Fitting a nanobody to a DUF4314 protein

One glutamate stands out at the binding site of this DUF4314 domain-containing protein from Planctomycetaceae. It sits on a strand, where the starting nanobody meets it with a salt bridge, a hydrogen bond and an aromatic ring. Every structure and binding outcome here comes from computation rather than experiment.

Target: MAGKTLTKLTAGTKVRVKDGTPLPEFPDTDCGGWTGEIMEHIGKKSSPRYVLQWDDNTVAQFDEEYIAQCEEKKLFHLMACFEAEELEVAE

Starting nanobody: EVQLVESGGGLVQAGGSLGLSCSASGLTFSKYDMGWYRQAPGKQREFVARISPDGITNYADTVKGRFTISRDNAKNTVYLQMNSLKPEDTAVYYCSSIKGNYPFYWGQGTLVTVSS

Backbone model:
């Protein structure tokens, strides 16, 4: 059956980060394949960015050193923000 | 180093009002979207309000008409005026900032307790 054209991710949509996407503030970390849920969008309609919360499967791979580095940088390790082209819908 | 420091939290009766503020340092404040999130015990952190550098606001449906976000770029401060408070508004309130698609900075939070 023909799929829907998805032009905007809505709150509650489950998403996956596309392969080859560096984690913000951690440029040596590829967060491709990490999964989460859209909380809200920000920015212009023509260039929306999405705030997402990582799901339990993704959070389970975070170690104490990573969490401590997030705290040092004033980042909340359970959330991140990505552009639409860095994300894809997941099941 | 970036720091976001919230203040103004406390205990308030249902129906009352409370104002929160967040001082930002270590960033060019006028270039950042500023926002408020909250986290109630045992729940996920949720969006409350956001304000762009140009003053465009956005609110979660649960707070529209009761909460007002504002900013003073000269003082590097964002505010949240909370009116008609309900017990359901009890949470730790976090200040946040973002420019472009990163970084998404967070404060340490300030507790707001609304009693019936």
């Amino acid at each position: 059956m023909a799929g829907k054209t998805l032009t905007k991710l809505t709150a509650g949509t489950k998403v996956r980060v596309k392969d080859g996407t560096p984690l913000p503030e951690f440029p040596d970390t590829d967060c491709g394949g990490w999964t989460g849920e859209i909380m809200e969008h920000i920015g212009k309609k023509s260039s929306p960015r999405y705030v997402l919360q990582w799901d339990d499967n993704t959070v389970a791979q975070f170690d104490e050193e990573y969490i401590a580095q997030c705290e040092e940088k004033k980042l909340f390790h359970l959330m991140a923000c990505f552009e639409a082209e860095e994300l894809e819908v997941a099941e | 180093e970036v720091q976001l420091v919230e203040s103004g939290g406390g205990l308030v009766q249902a129906g009352g009002s409370l104002g929160l503020s967040c001082s930002a340092s270590g960033l060019t404040f006028s270039k950042y979207d500023m926002g408020w999130y909250r986290q109630a015990p045992g729940k996920q952190r949720e969006f409350v309000a956001r304000i762009s550098p140009d003053g465009i606001t956005n609110y979660a449906d649960t707070v529209k008409g009761r909460f007002t976000i504002s900013r003073d770029n000269a003082k590097n401060t964002v505010y949240l005026q909370m009116n008609s408070l309900k017990p359901e508004d009890t949470a730790v309130y976090y200040c946040s900032s973002i420019k472009g698609n990163y970084p998404f900075y967070w404060g340490q939070g300030t507790l707001v307790t609304v009693s019936s």

Numbering runs sequentially along each chain, not by an antibody scheme. The glutamate is the target's Glu40, and its binder partners are Arg50 in CDR2 and framework residues Tyr37 and Phe47. The binder's CDR3 loop lies across nearby strands and loops. Each trial makes substitutions in the parent, the best nanobody so far.

1. Three CDR3 substitutions come together: isoleucine 98 to tyrosine, asparagine 101 to glutamate and tyrosine 102 to histidine. On the target, the isoleucine touches Ile42 and Cys81, the asparagine Arg49 and Glu83, and the tyrosine Pro24. Predicted binding is reduced. The variant cannot be placed reliably, so the cause stays open.

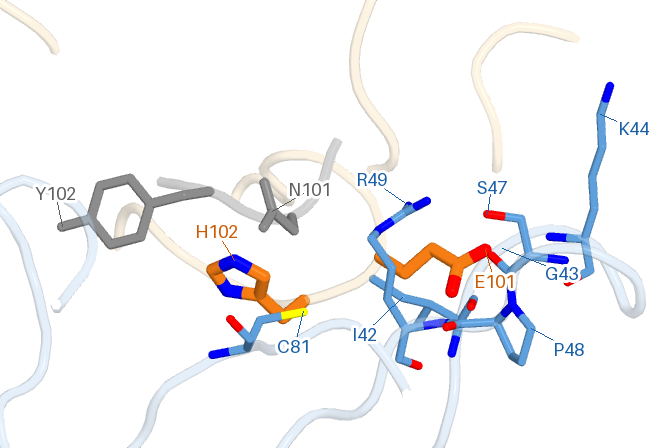
Asparagine 101 to glutamate and tyrosine 102 to histidine, overlaid on the parent's pose near target Ile42 and Arg49, with old side chains gray, new ones orange and target residues blue. In every panel, a dashed line is a polar contact in that particular model; a bond that most other predictions lack is treated as absent in the text.

2. Also in CDR3, the substitutions are lysine 99 to glycine, tyrosine 102 to leucine and phenylalanine 104 to leucine. The lysine has no consistent partner, while the tyrosine touches target Pro24 and the phenylalanine target Val51. Predicted binding is greatly improved, and this becomes the parent. Binder Leu104 keeps the valine contact, Gly99 grazes target Arg49, Leu102 has no settled contact, and Pro103 now reaches target Leu75. Smaller side chains may let the loop sit better, though no single substitution can take the credit.

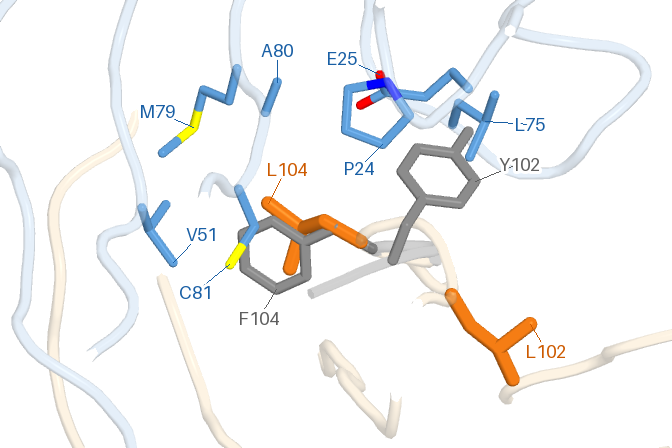
Phenylalanine 104 to leucine and tyrosine 102 to leucine, with target Pro24, Val51 and Leu75.

3. This trial changes arginine 50 to tyrosine, glycine 100 to asparagine and tyrosine 105 to phenylalanine. On the target, the arginine pairs with Glu40 and touches Ile42, the glycine backbone hydrogen-bonds to Arg49, and the tyrosine rests against Lys74 and Leu75. Predicted binding is sharply reduced, and no trustworthy pose emerges. Tyrosine cannot form the salt bridge, which is one possible cause.

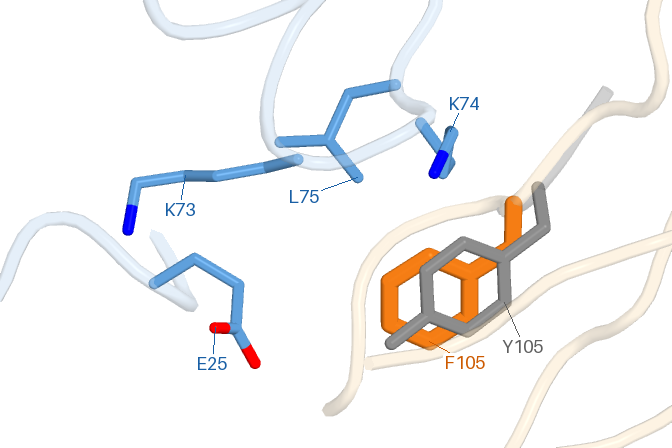
Tyrosine 105 to phenylalanine, beside target Lys74 and Leu75.

4. Next come isoleucine 98 to leucine, asparagine 101 to aspartate and leucine 104 to tyrosine. The isoleucine contacts target Ile42 and Cys81, the asparagine skims Arg49 and Glu83, and the leucine meets Val51. Predicted binding is much reduced. With no dependable model of the complex, a poor fit against these nonpolar strand residues is only a guess.

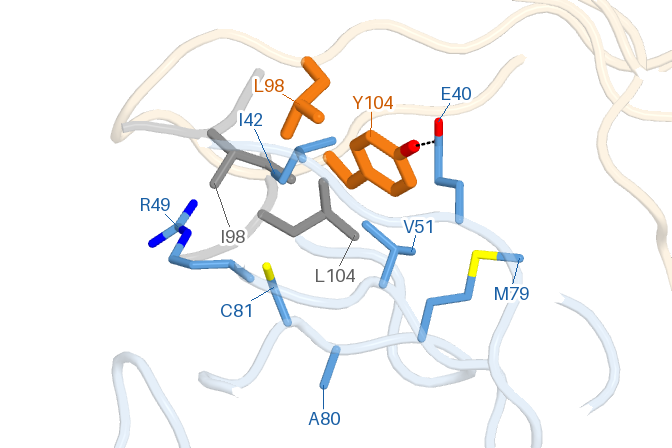
Leucine 104 to tyrosine and isoleucine 98 to leucine, with target Ile42, Val51 and Cys81.

5. Isoleucine 98 to valine is paired with glycine 100 to serine. The isoleucine lies against target Ile42 and Cys81, and the glycine backbone bonds to target Arg49. Predicted binding is improved, and both substitutions carry forward. Valine keeps the same partners. Serine only brushes Arg49, but the backbones of binder Gly99 and Leu102 now hydrogen-bond to it, suggesting that the loop settles more favorably around this arginine.

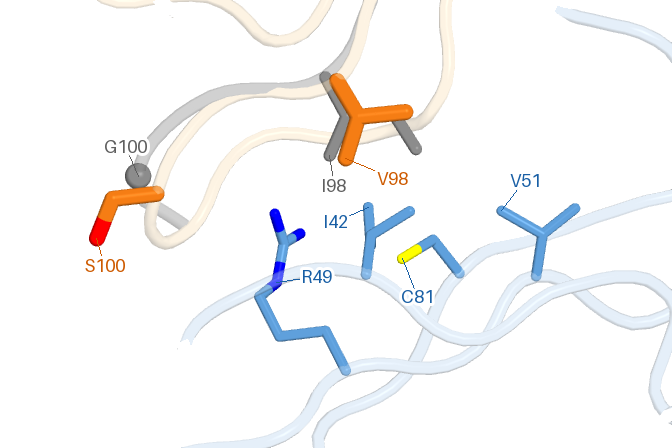
Isoleucine 98 to valine and glycine 100 to serine, with target Ile42, Arg49 and Cys81.

6. The substitutions are arginine 50 to asparagine, serine 100 to isoleucine and proline 103 to lysine. On the target, the arginine pairs with Glu40, the serine brushes Arg49, and the proline touches Glu25 and Leu75. Predicted binding is essentially unchanged, so the parent stays. Asparagine hydrogen-bonds to target Glu40 and the His41 backbone, and lysine to the backbone of target Pro24 and Glu25. Binder Asp33 gains a salt bridge to target Arg49. These gains may offset the lost Glu40 salt bridge and contacts lost by binder Val98 and Leu102.

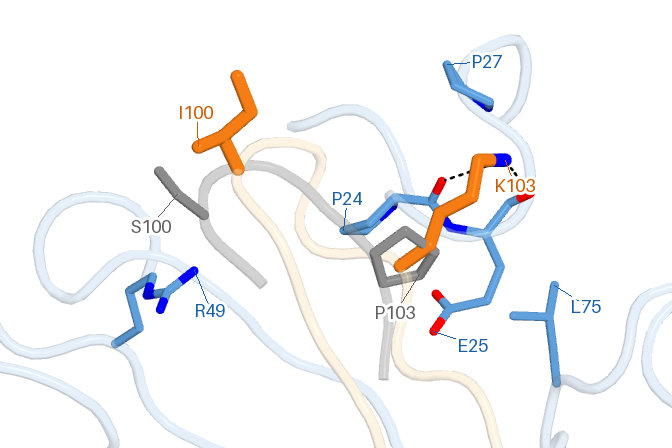
Proline 103 to lysine and serine 100 to isoleucine, with target Pro24, Glu25 and Arg49.

7. In CDR1, threonine 28 to isoleucine alters a residue with no regular target contact. Predicted binding is about unchanged. Isoleucine finds no partner either, probably because the position lies outside the interface.

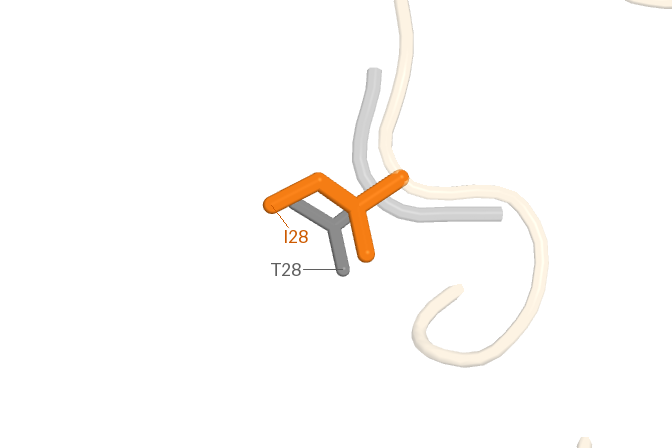
Threonine 28 to isoleucine, with no target residue near enough to draw.

8. Serine 100 to asparagine accompanies tyrosine 105 to proline. The serine grazes target Arg49, and the tyrosine leans on target Lys74 and Leu75. The result is strongly reduced predicted binding. Asparagine still grazes the arginine, but proline hardly reaches the tyrosine's partners, and binder Leu102 loses its backbone bond to Arg49. Proline may both remove contact surface and distort the loop.

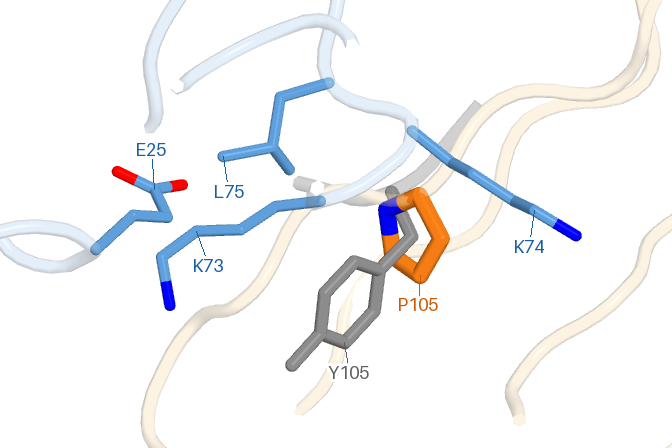
Tyrosine 105 to proline, beside target Lys74 and Leu75.

9. This trial combines valine 98 to proline with leucine 104 to glycine. The valine touches target Ile42 and Cys81, and the leucine target Val51 and Ala80. Predicted binding is greatly reduced, and the pose is uncertain. Lost nonpolar contact or altered backbone flexibility could be responsible.

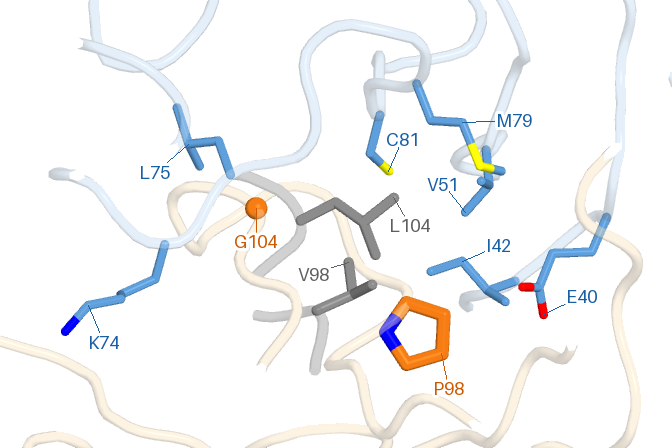
Leucine 104 to glycine and valine 98 to proline, overlaid on the parent's pose near target Ile42, Val51 and Cys81.

10. Asparagine 101 to isoleucine replaces a residue in only faint contact with target Arg49 and Glu83. Predicted binding is reduced. Isoleucine has no lasting partner, and backbone hydrogen bonds disappear from binder Leu102 to target Arg49 and from binder Val2 to target Lys74. The asparagine may help indirectly, by supporting the loop's shape.

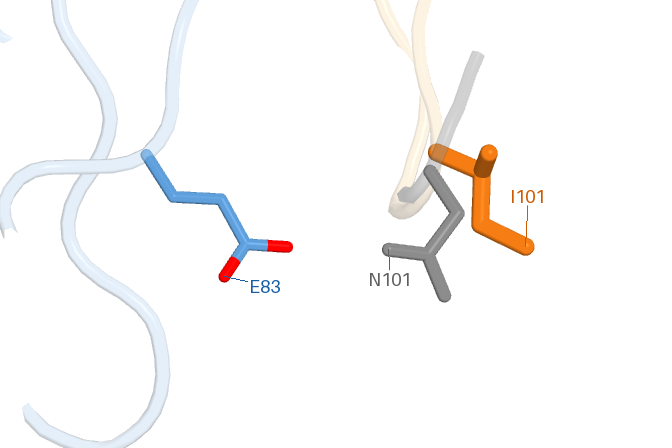
Asparagine 101 to isoleucine, near target Glu83.

11. Proline 103 to isoleucine changes a CDR3 residue lying against target Glu25 and Leu75. Predicted binding is improved, giving a new parent. Isoleucine touches target Pro24 and Glu25, while binder Leu102 trades its backbone bond for close contact with target Pro24, Arg49 and Cys81. Removing the proline ring plausibly frees both residues to fit more snugly.

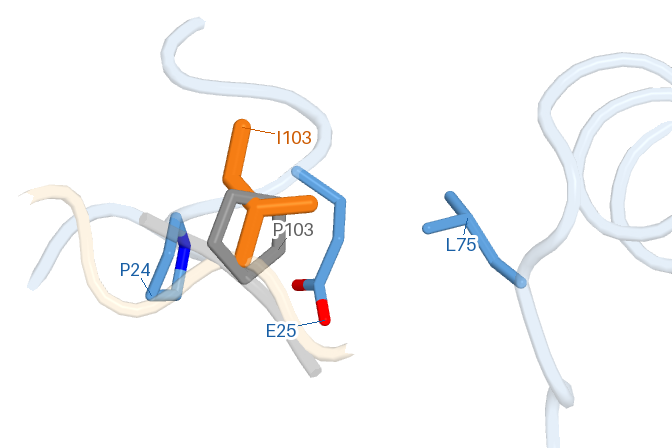
Proline 103 to isoleucine, with target Pro24, Glu25 and Leu75.

12. Serine 100 to threonine comes with leucine 104 to glycine. The serine sits at the interface's edge, while the leucine contacts target Val51, Met79 and Ala80. Predicted binding is heavily reduced. No reliable pose is available, but stripping the leucine side chain from that nonpolar patch seems the likelier cause.

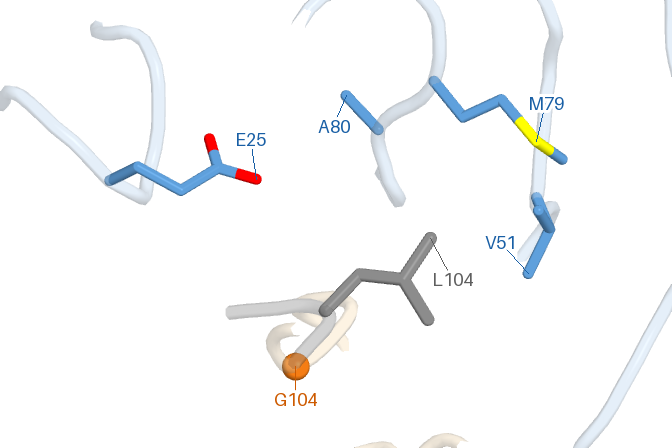
Leucine 104 to glycine, overlaid on the parent's pose near target Val51, Met79 and Ala80.

13. Leucine 104 to tryptophan is tried alone, at the same patch of target Val51, Met79 and Ala80. Here too, predicted binding is greatly reduced. Tryptophan touches Val51 and Cys81 but gives up Met79 and Ala80, and binder Asp33 loses contact with target Ile42. The large ring probably cannot sit where leucine does.

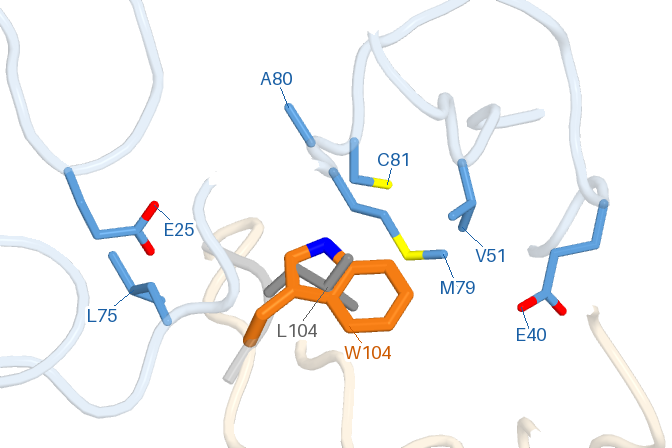
Leucine 104 to tryptophan, with target Val51, Met79, Ala80 and Cys81.

14. Three neighbors change: leucine 102 to tyrosine, isoleucine 103 to threonine and leucine 104 to methionine. On the target, the first touches Pro24, Arg49, Cys81, Phe82 and Glu83, the second Pro24 and Glu25, and the third Val51, Met79 and Ala80. Predicted binding is reduced. Tyrosine hydrogen-bonds to Glu83 and threonine to Glu25, but the trio no longer covers Pro24, Phe82 or Met79. The new bonds apparently do not repay the lost nonpolar contact.

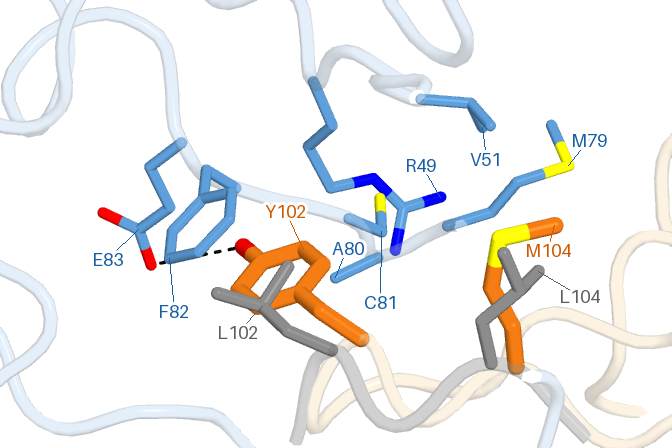
Leucine 102 to tyrosine and leucine 104 to methionine, with target Val51, Met79, Phe82 and Glu83.

15. Valine 98 to isoleucine joins leucine 102 to tyrosine. The valine meets target Ile42 and Cys81, and the leucine spans target Pro24, Arg49 and Cys81 through Glu83. The pair leaves predicted binding reduced. Isoleucine keeps the valine's partners, tyrosine bonds to Glu83 but misses Phe82, and binder Leu104 loses target Val51. Extra bulk at either position may displace the loop.

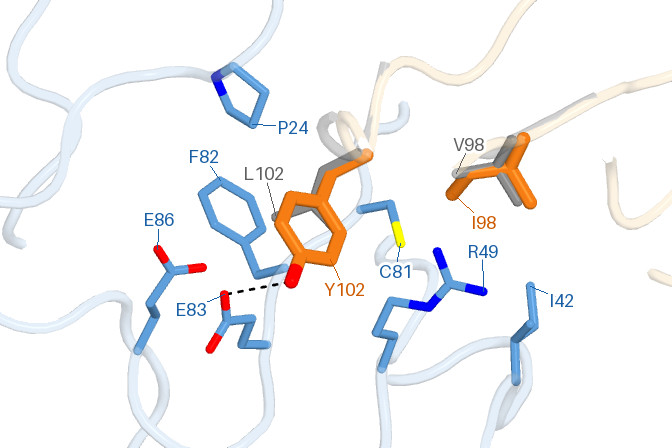
Leucine 102 to tyrosine and valine 98 to isoleucine, with target Ile42, Cys81, Phe82 and Glu83.

16. Arginine 50 to phenylalanine replaces the CDR2 residue that pairs with target Glu40 and touches Ile42. Predicted binding is reduced. The ring keeps the Ile42 contact, but the salt bridge goes, and binder Tyr37 loses target Met39 and Glu40. Although binder Asn58 gains a hydrogen bond to Glu40, the glutamate seems poorly served by an aromatic residue at position 50.

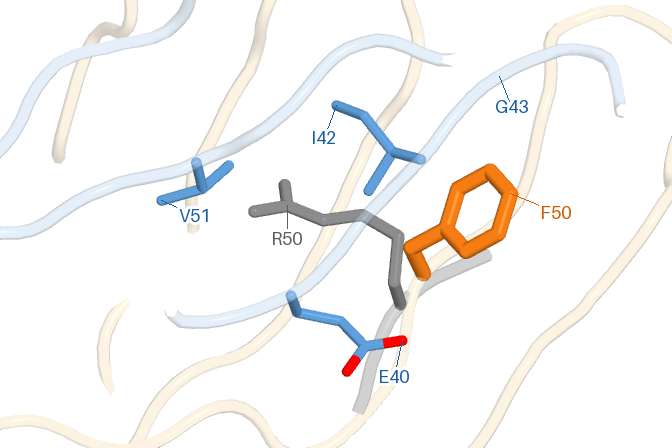
Arginine 50 to phenylalanine, with target Glu40 and Ile42.

17. Isoleucine 103 to glutamine swaps the side chain resting on target Pro24 and Glu25. Predicted binding is effectively unchanged, and the parent is kept. Glutamine still touches Glu25 and hydrogen-bonds to the Pro24 backbone, while the backbone of binder Leu104 bonds to Glu25. Polar contacts appear able to replace nonpolar ones at this target loop.

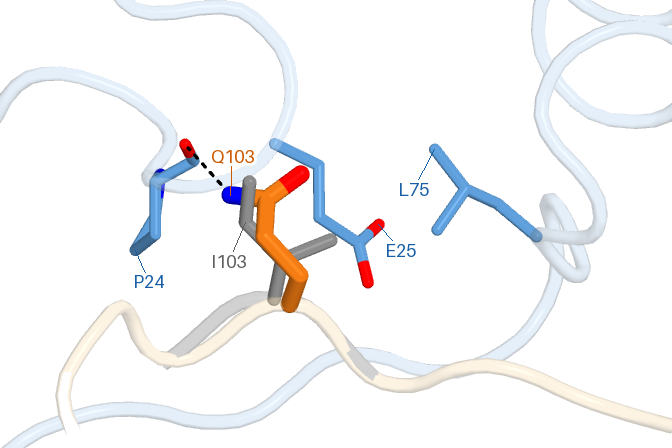
Isoleucine 103 to glutamine, with target Pro24 and Glu25.

18. Asparagine 58 to serine, in CDR2, is combined with tyrosine 105 to leucine. The asparagine skims target His41, and the tyrosine contacts target Lys74 and Leu75. With predicted binding about unchanged, the parent stays. Serine has no stable contact, while leucine keeps the tyrosine's partners, suggesting that an aromatic ring is not required there.

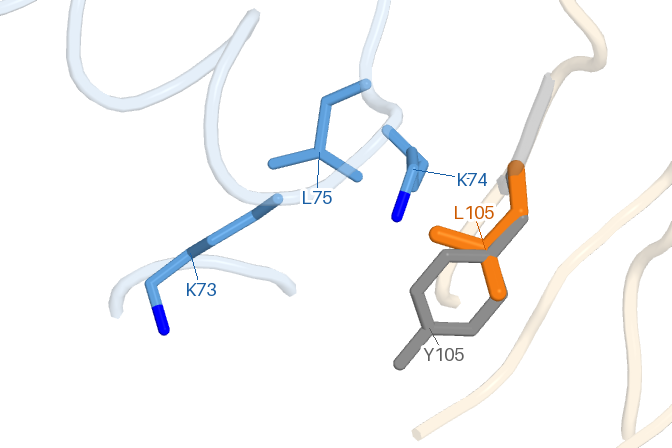
Tyrosine 105 to leucine, beside target Lys74 and Leu75.

The best design is the parent from trial 11, with a confidently modelled interface and greatly improved predicted binding over the start. Its substitutions, from trials 2, 5 and 11, all lie in CDR3 and give Val98, Gly99, Ser100, Leu102, Ile103 and Leu104.

Final nanobody: EVQLVESGGGLVQAGGSLGLSCSASGLTFSKYDMGWYRQAPGKQREFVARISPDGITNYADTVKGRFTISRDNAKNTVYLQMNSLKPEDTAVYYCSSVGSNLILYWGQGTLVTVSS

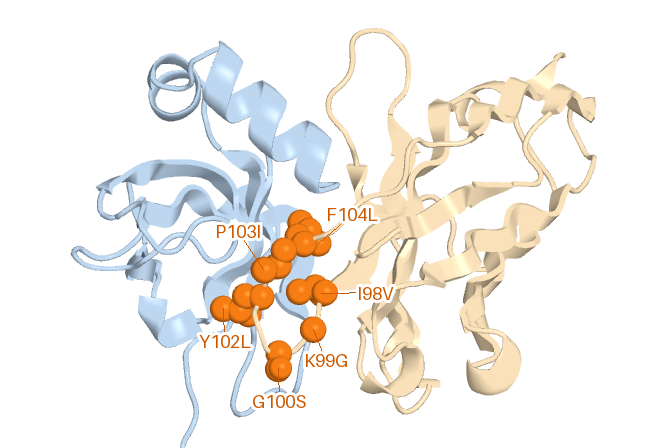
The final complex, with the target pale blue, the binder pale orange and side chains that differ from the start as orange spheres.

Against this target, the predictions favor a CDR3 of modestly sized aliphatic side chains. Binder Val98 covers target Ile42 and Cys81, Leu102 spans target Pro24, Arg49 and Cys81 through Glu83, and Leu104 fits target Val51, Met79 and Ala80. Binder position 103 accepts isoleucine or glutamine, and 105 tyrosine or leucine.

They also favor polar partners for the target's charges: binder Arg50 and Tyr37 for Glu40, and binder Asp33 and the Gly99 backbone for Arg49. The binder's framework Arg45 and Trp106 cover target Phe76 and Met79, though no trial tests them.

In the binder, the predictions disfavor tryptophan at 104, phenylalanine at 50 and isoleucine at 101. Glycine at 104, tyrosine at 102 and proline at 98 or 105 also look worth avoiding, although each is tested only alongside other substitutions.